The target is the Replication factor C C-terminal domain-containing protein from Ancylostomatidae.

Target sequence: MHFSEPVQSRCAILRFHKLTDAQLAHRLEEVCAAENVSYNDEGLNALLFTAQGDMRQALNNLQCTVSAYEFVSAENVLKVCDEPHPELMANMLKLCAEQNIREAAQIIHDFYRMGYSPEDIVANMFRVSKTVSLPEYVKMEFMKEIGLCHMRISEGLSSLLQLSGLVAKLCALETK

Starting binder: SKLTKEELKEYYAIQKELQGKFSEKNIVEFFAIMIDLIFDVDGVEIKSFDDLINYLNKELKKAGLPIIEQ

Every structure and binding outcome described here is a computational prediction, not a measurement.

## Design 1

Do L18I and F22L make a better or a worse binder? A worse one, by prediction. The binder's Leu18 and loop residue Phe22 share the target's Ile101, and Phe22 also covers Gln99, Cys171 and Ala172. The variant has no reliable placement, perhaps because this largely nonpolar patch needs the original shapes.

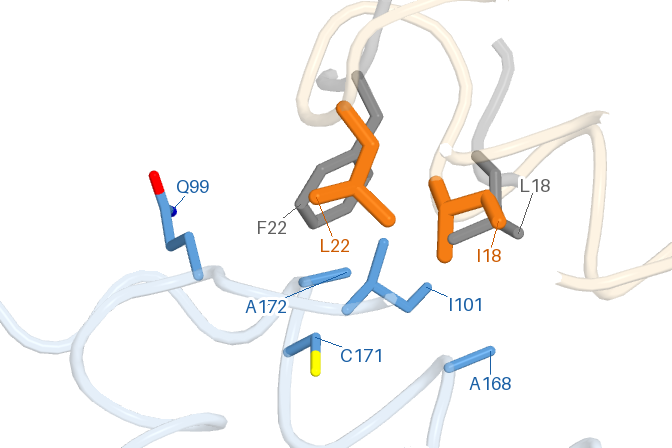
F22L and L18I overlaid on the earlier pose near target Ile101 and Cys171, with old side chains gray, new ones orange and target residues blue. In every panel, a dashed line is a polar contact in that particular model; the text follows the consensus of the predictions, so the two can differ.

## Design 2

Would you expect F30V to help the binder engage the target? No, it should hinder engagement. Phe30, on the binder's second helix, spans target Ile101, Ala105, Ser164, Val167 and Ala168. Valine is probably too small to fill that space, and no clear binding mode emerges.

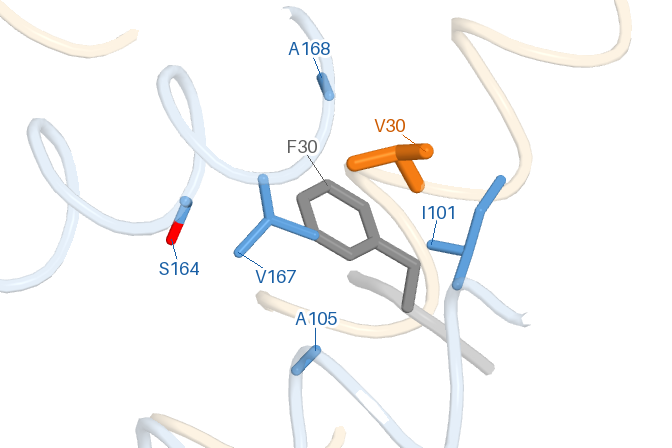
F30V beside target Ile101, Ala105 and Val167.

## Design 3

Do K21E, N26A and E29Q undermine the working design, still the starting binder? Yes, predicted binding weakens. Binder Lys21 touches target Ala172, Asn26 grazes Ile101, and Glu29 forms a salt bridge with Arg102. Glutamine cannot keep that charge pairing, but with the pose uncertain and the mutations combined, the cause stays open.

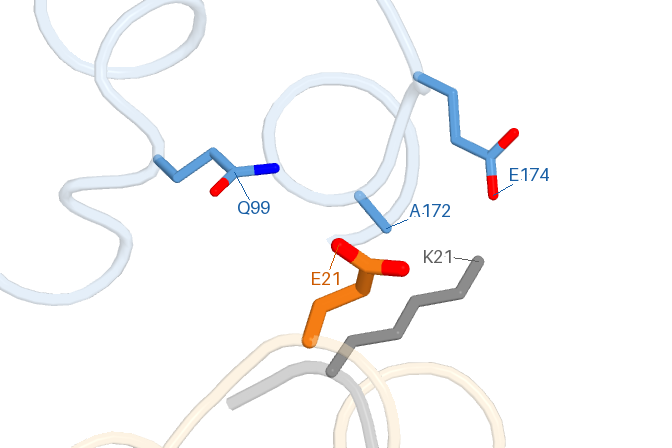
K21E overlaid on the earlier pose near target Ala172 and Glu174.

## Design 4

Does the K21L variant outperform the working design? No, it is predicted to underperform, with no dependable pose. Lys21, on the binder's first helix, rests against target Ala172. Leucine might seem suited to alanine, so lysine's reach or charge may matter.

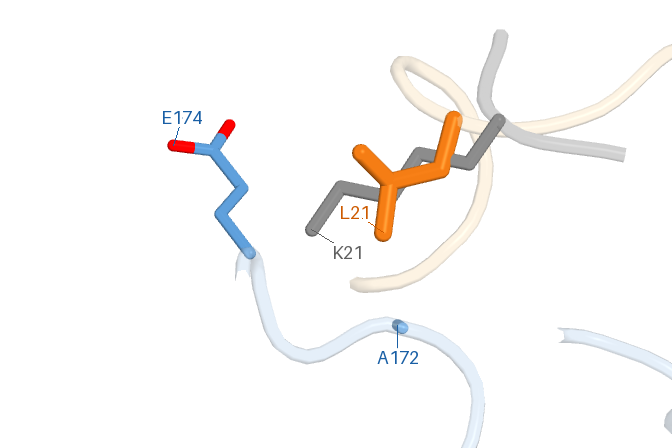
K21L overlaid on the earlier pose beside target Ala172 and Glu174.

## Design 5

Is the binder better or worse with E10S and K21L? Worse, in the model. Serine shortens binder Glu10, which leans on target Leu161, and the variant cannot be placed reliably. K21L is unfavorable alone, so serine's own effect is unknown.

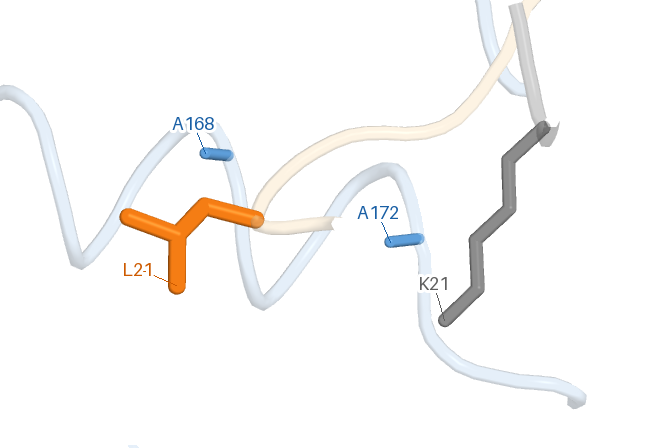
K21L overlaid on the earlier pose near target Ala168 and Ala172.

## Design 6

Should I14M help engagement? No, predicted engagement is about the same. Like Ile14 on the binder's first helix, methionine meets target Ser164 and Gly165. It also reaches Ala168, but binder Phe30 loses Ser164, possibly offsetting the gain. The working design keeps isoleucine.

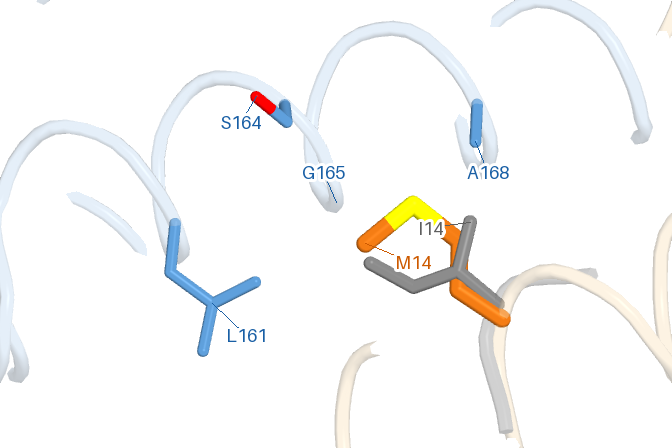
I14M beside target Ser164, Gly165 and Ala168.

## Design 7

Do L18A, F22L and D36E undermine the working design? Yes, computed binding falls and the pose becomes uncertain. Two binder side chains around target Ile101 shrink, while lengthening Asp36 may disturb its hydrogen bond to target His109 and salt bridge with Arg113. Any of these could contribute.

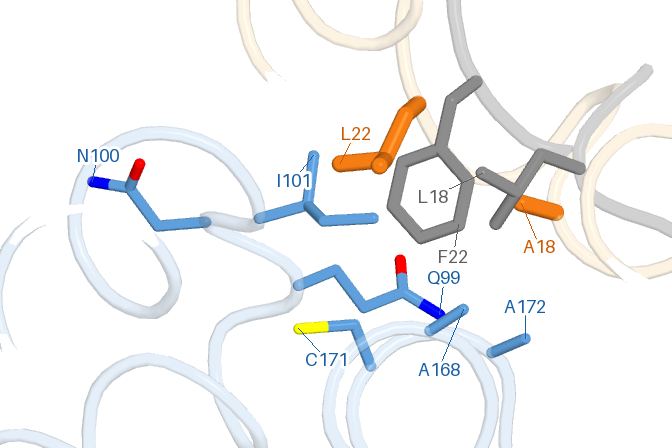
F22L and L18A overlaid on the earlier pose near target Ile101 and Ala168.

## Design 8

Does a variant with F22K, F30W and I33T outperform the working design? No, it is expected to underperform. Lysine replaces a nonpolar ring, tryptophan may crowd Phe30's site, and threonine shrinks binder Ile33, which lies along target Arg102, Ala105, Gln106 and His109. No convincing pose shows which matters most.

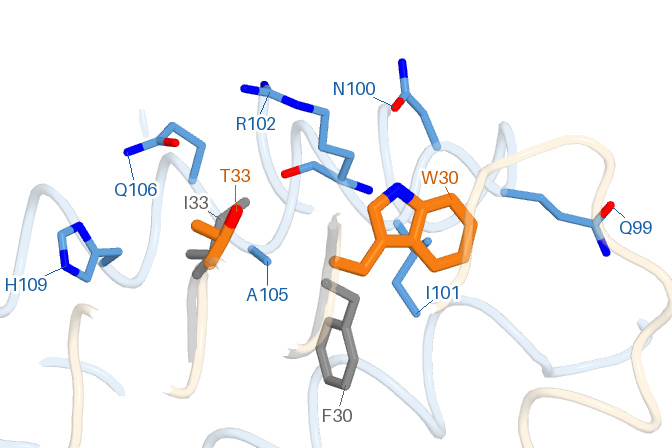
F30W and I33T overlaid on the earlier pose near target Ile101, Ala105 and His109.

## Design 9

Do E17L, I35M and L37I make a better or a worse binder? A better one, by prediction, and it becomes the working design. On the binder's first helix, Glu17 only brushes target Lys169, whereas leucine lies against Ala168, Lys169 and Ala172. Position 35 still has no steady contact, and Ile37 keeps Leu37's partners, target His109 and Tyr112. Leu17's added nonpolar contact is a plausible reason, though it is not tested alone.

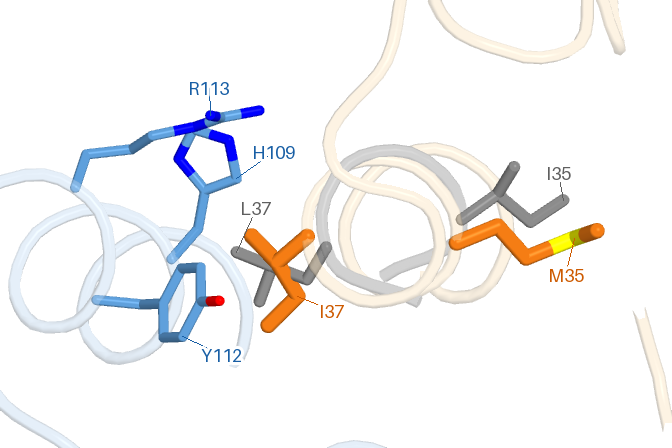
L37I and I35M, with target His109, Tyr112 and Arg113.

## Design 10

Would you expect L18D to help engagement? No, it should hinder it severely. Binder Leu18 sits against target Ile101 and Ala168, where burying a negative charge is probably costly. The variant finds no clear pose.

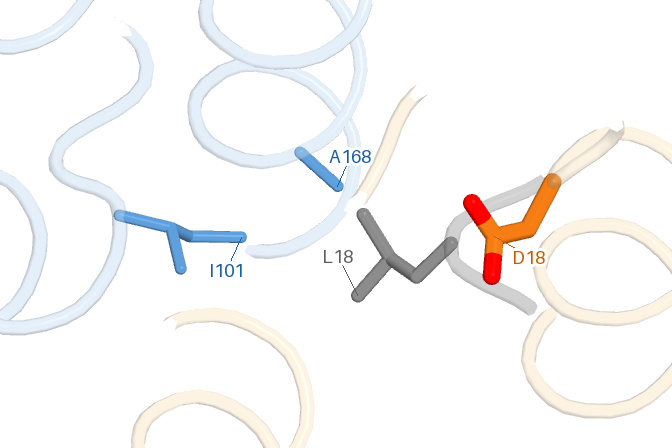
L18D overlaid on the earlier pose beside target Ile101 and Ala168.

## Design 11

Do E10I, F22H and E29D undermine the working design? Yes, predicted binding drops sharply, leaving no trustworthy pose. The binder loses its glutamate beside target Leu161, gains a more polar ring near Ile101 and shortens its acid facing Arg102. Their effects cannot be separated.

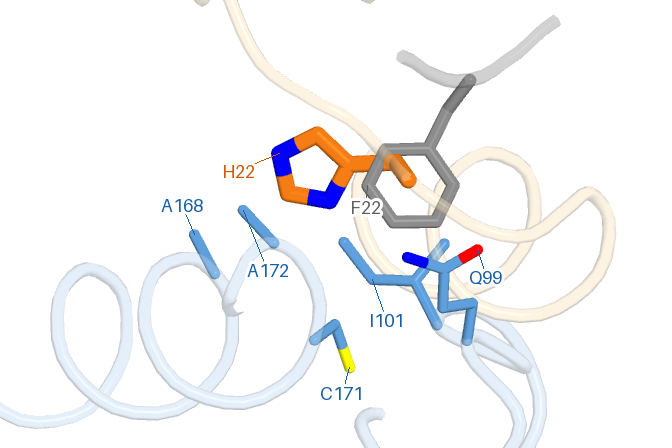
F22H overlaid on the earlier pose near target Ile101, Cys171 and Ala172.

## Design 12

Does the Y11M and I37F variant outperform the working design? Yes, in the model, and both mutations carry forward. Binder Met11 keeps tyrosine's contact with target Leu161. Phe37, on the second helix, retains target His109 and Tyr112 and adds Ile108, Leu160 and Leu163. The ring's reach into this nonpolar area may help, but methionine could share the credit.

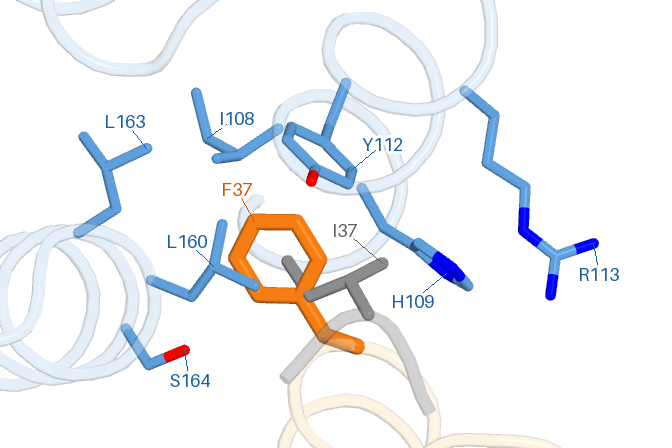
I37F among target Ile108, His109, Tyr112, Leu160 and Leu163.

## Design 13

Is the binder better or worse with M11H? Far worse, by prediction. Histidine still touches target Leu161, so contacts alone do not explain the drop. Methionine and tyrosine may offer that leucine more nonpolar surface than histidine's small polar ring does.

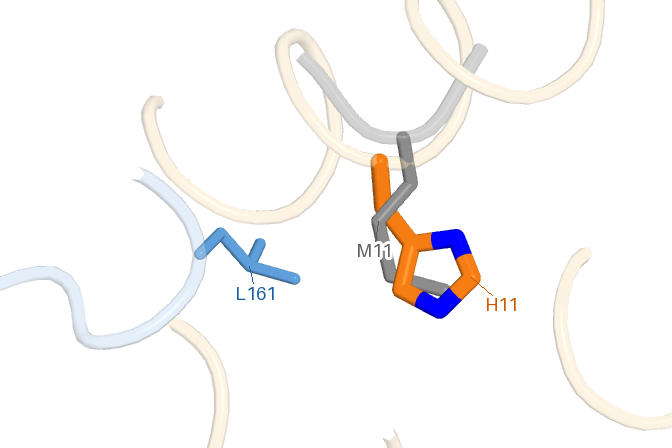
M11H beside target Leu161.

## Design 14

Should E7L help engagement? No, it should hinder it greatly. Glu7, early in the binder's first helix, hydrogen-bonds to target Ser158 and touches Leu161. Leucine keeps only Leu161, suggesting that the polar link anchors this end of the helix.

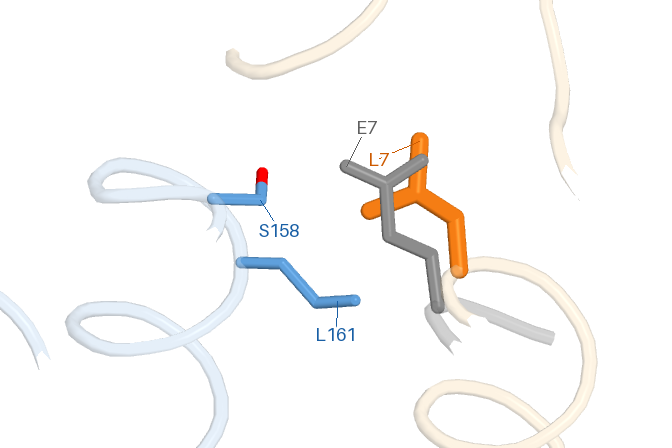
E7L beside target Ser158 and Leu161.

## Design 15

Do E10D, M34N and D36L undermine the working design? Yes, modelled binding weakens. Binder position 10 trades a salt bridge with target Lys169 for a hydrogen bond to Gln162, and Asn34 hydrogen-bonds to Ser164, which methionine simply touches. Leu36 gives up target His109 and Arg113, while binder Glu7 loses Ser158. The new bonds apparently do not repay these losses.

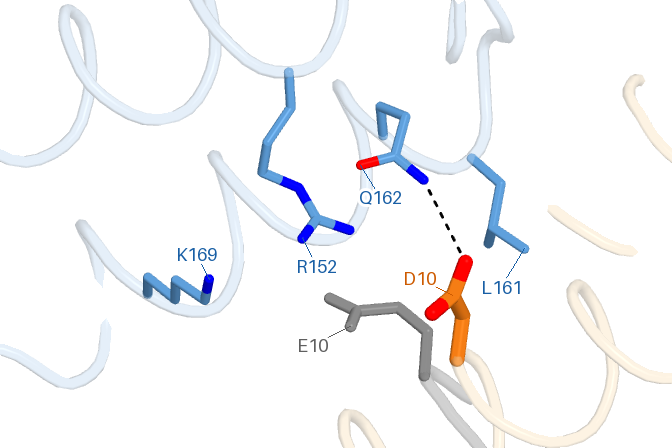
E10D near target Leu161, Gln162 and Lys169.

## Design 16

Does a variant with I14M, F22K and M34N outperform the working design? No, it is predicted to fall far behind, without a settled pose. I14M, beside target Gly165, was neutral in the starting binder. Suspicion therefore falls on the polar replacements for binder Phe22, near target Ile101, and Met34, near Ser164, though neither is isolated.

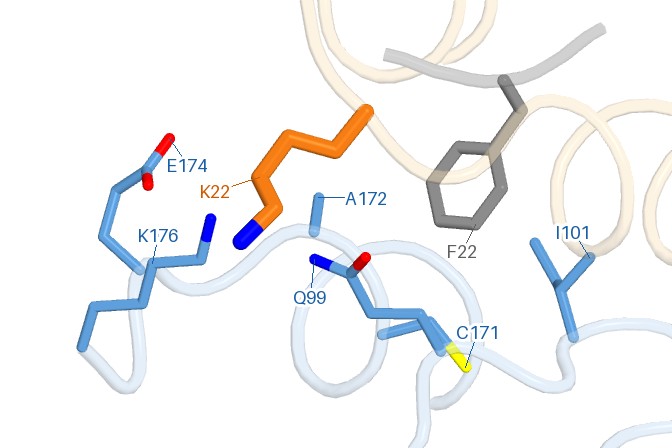
F22K overlaid on the earlier pose near target Ile101, Cys171 and Glu174.

## Design 17

Does E24K make a better or a worse binder? A better one, by prediction, and it is kept. Neither side chain at this second-helix position steadily touches the target. Binder Ile14, Asn26 and Met34 gain contact with target Ser164, Ile101 and Ala105 respectively, while Phe37 loses Ile108, His109 and Leu163. The charge reversal may act indirectly, but the contacts do not explain the gain.

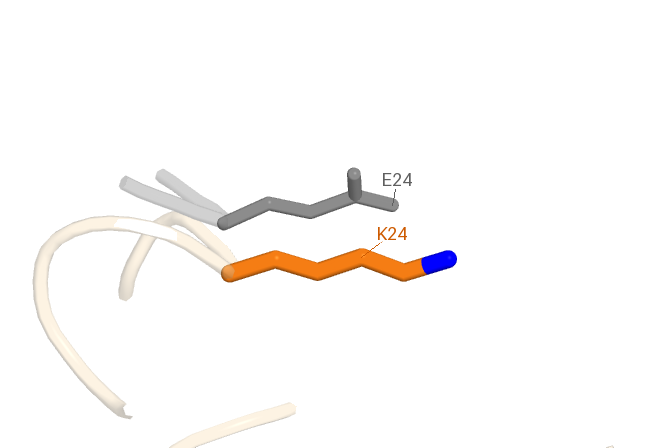
E24K, with no target residue close enough to be drawn.

## What the predictions favor

Design 17 is the best overall, with a confidently modelled interface and far better predicted binding than the start. Its net mutations are Y11M, E17L, E24K, I35M and L37F.

Final binder: SKLTKEELKEMYAIQKLLQGKFSKKNIVEFFAIMMDFIFDVDGVEIKSFDDLINYLNKELKKAGLPIIEQ

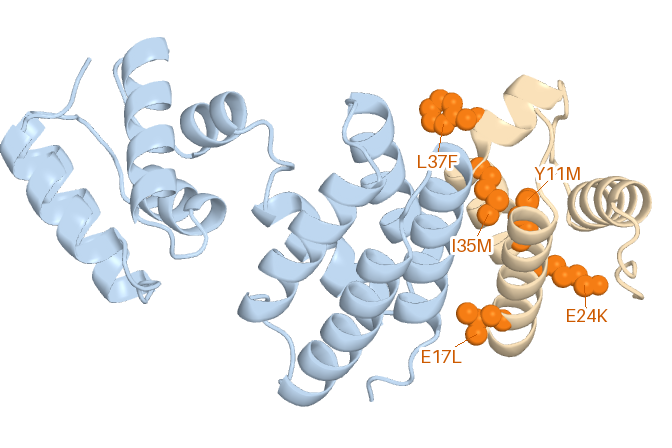
The final complex, with the target pale blue, the binder pale orange and side chains that differ from the start as orange spheres.

The predictions favor a nonpolar center, with binder Leu18, Phe22 and Phe30 gathered around target Ile101. Leu17 extends this surface over target Ala168 and Ala172, and Ile33 and Met34 cover Ala105. Binder position 11 suits methionine against target Leu161, and position 14 accepts isoleucine or methionine. Phe37 arrives in an improved design but has no steady contact in the final model, so its role is uncertain.

At the edges, they favor binder Glu7 hydrogen-bonded to the backbone of target Ser158, Lys21 beside Ala172, and Lys24 away from the interface. Keeping Asp36 at target His109 and Glu29 at Arg102 also looks prudent, though both are changed only in combinations.

The clearest things to avoid in the binder are a small side chain at 30, an acid at 18, histidine at 11, and leucine at 7 or 21. Every design that replaces Phe22 is also predicted to bind worse, although always alongside other mutations.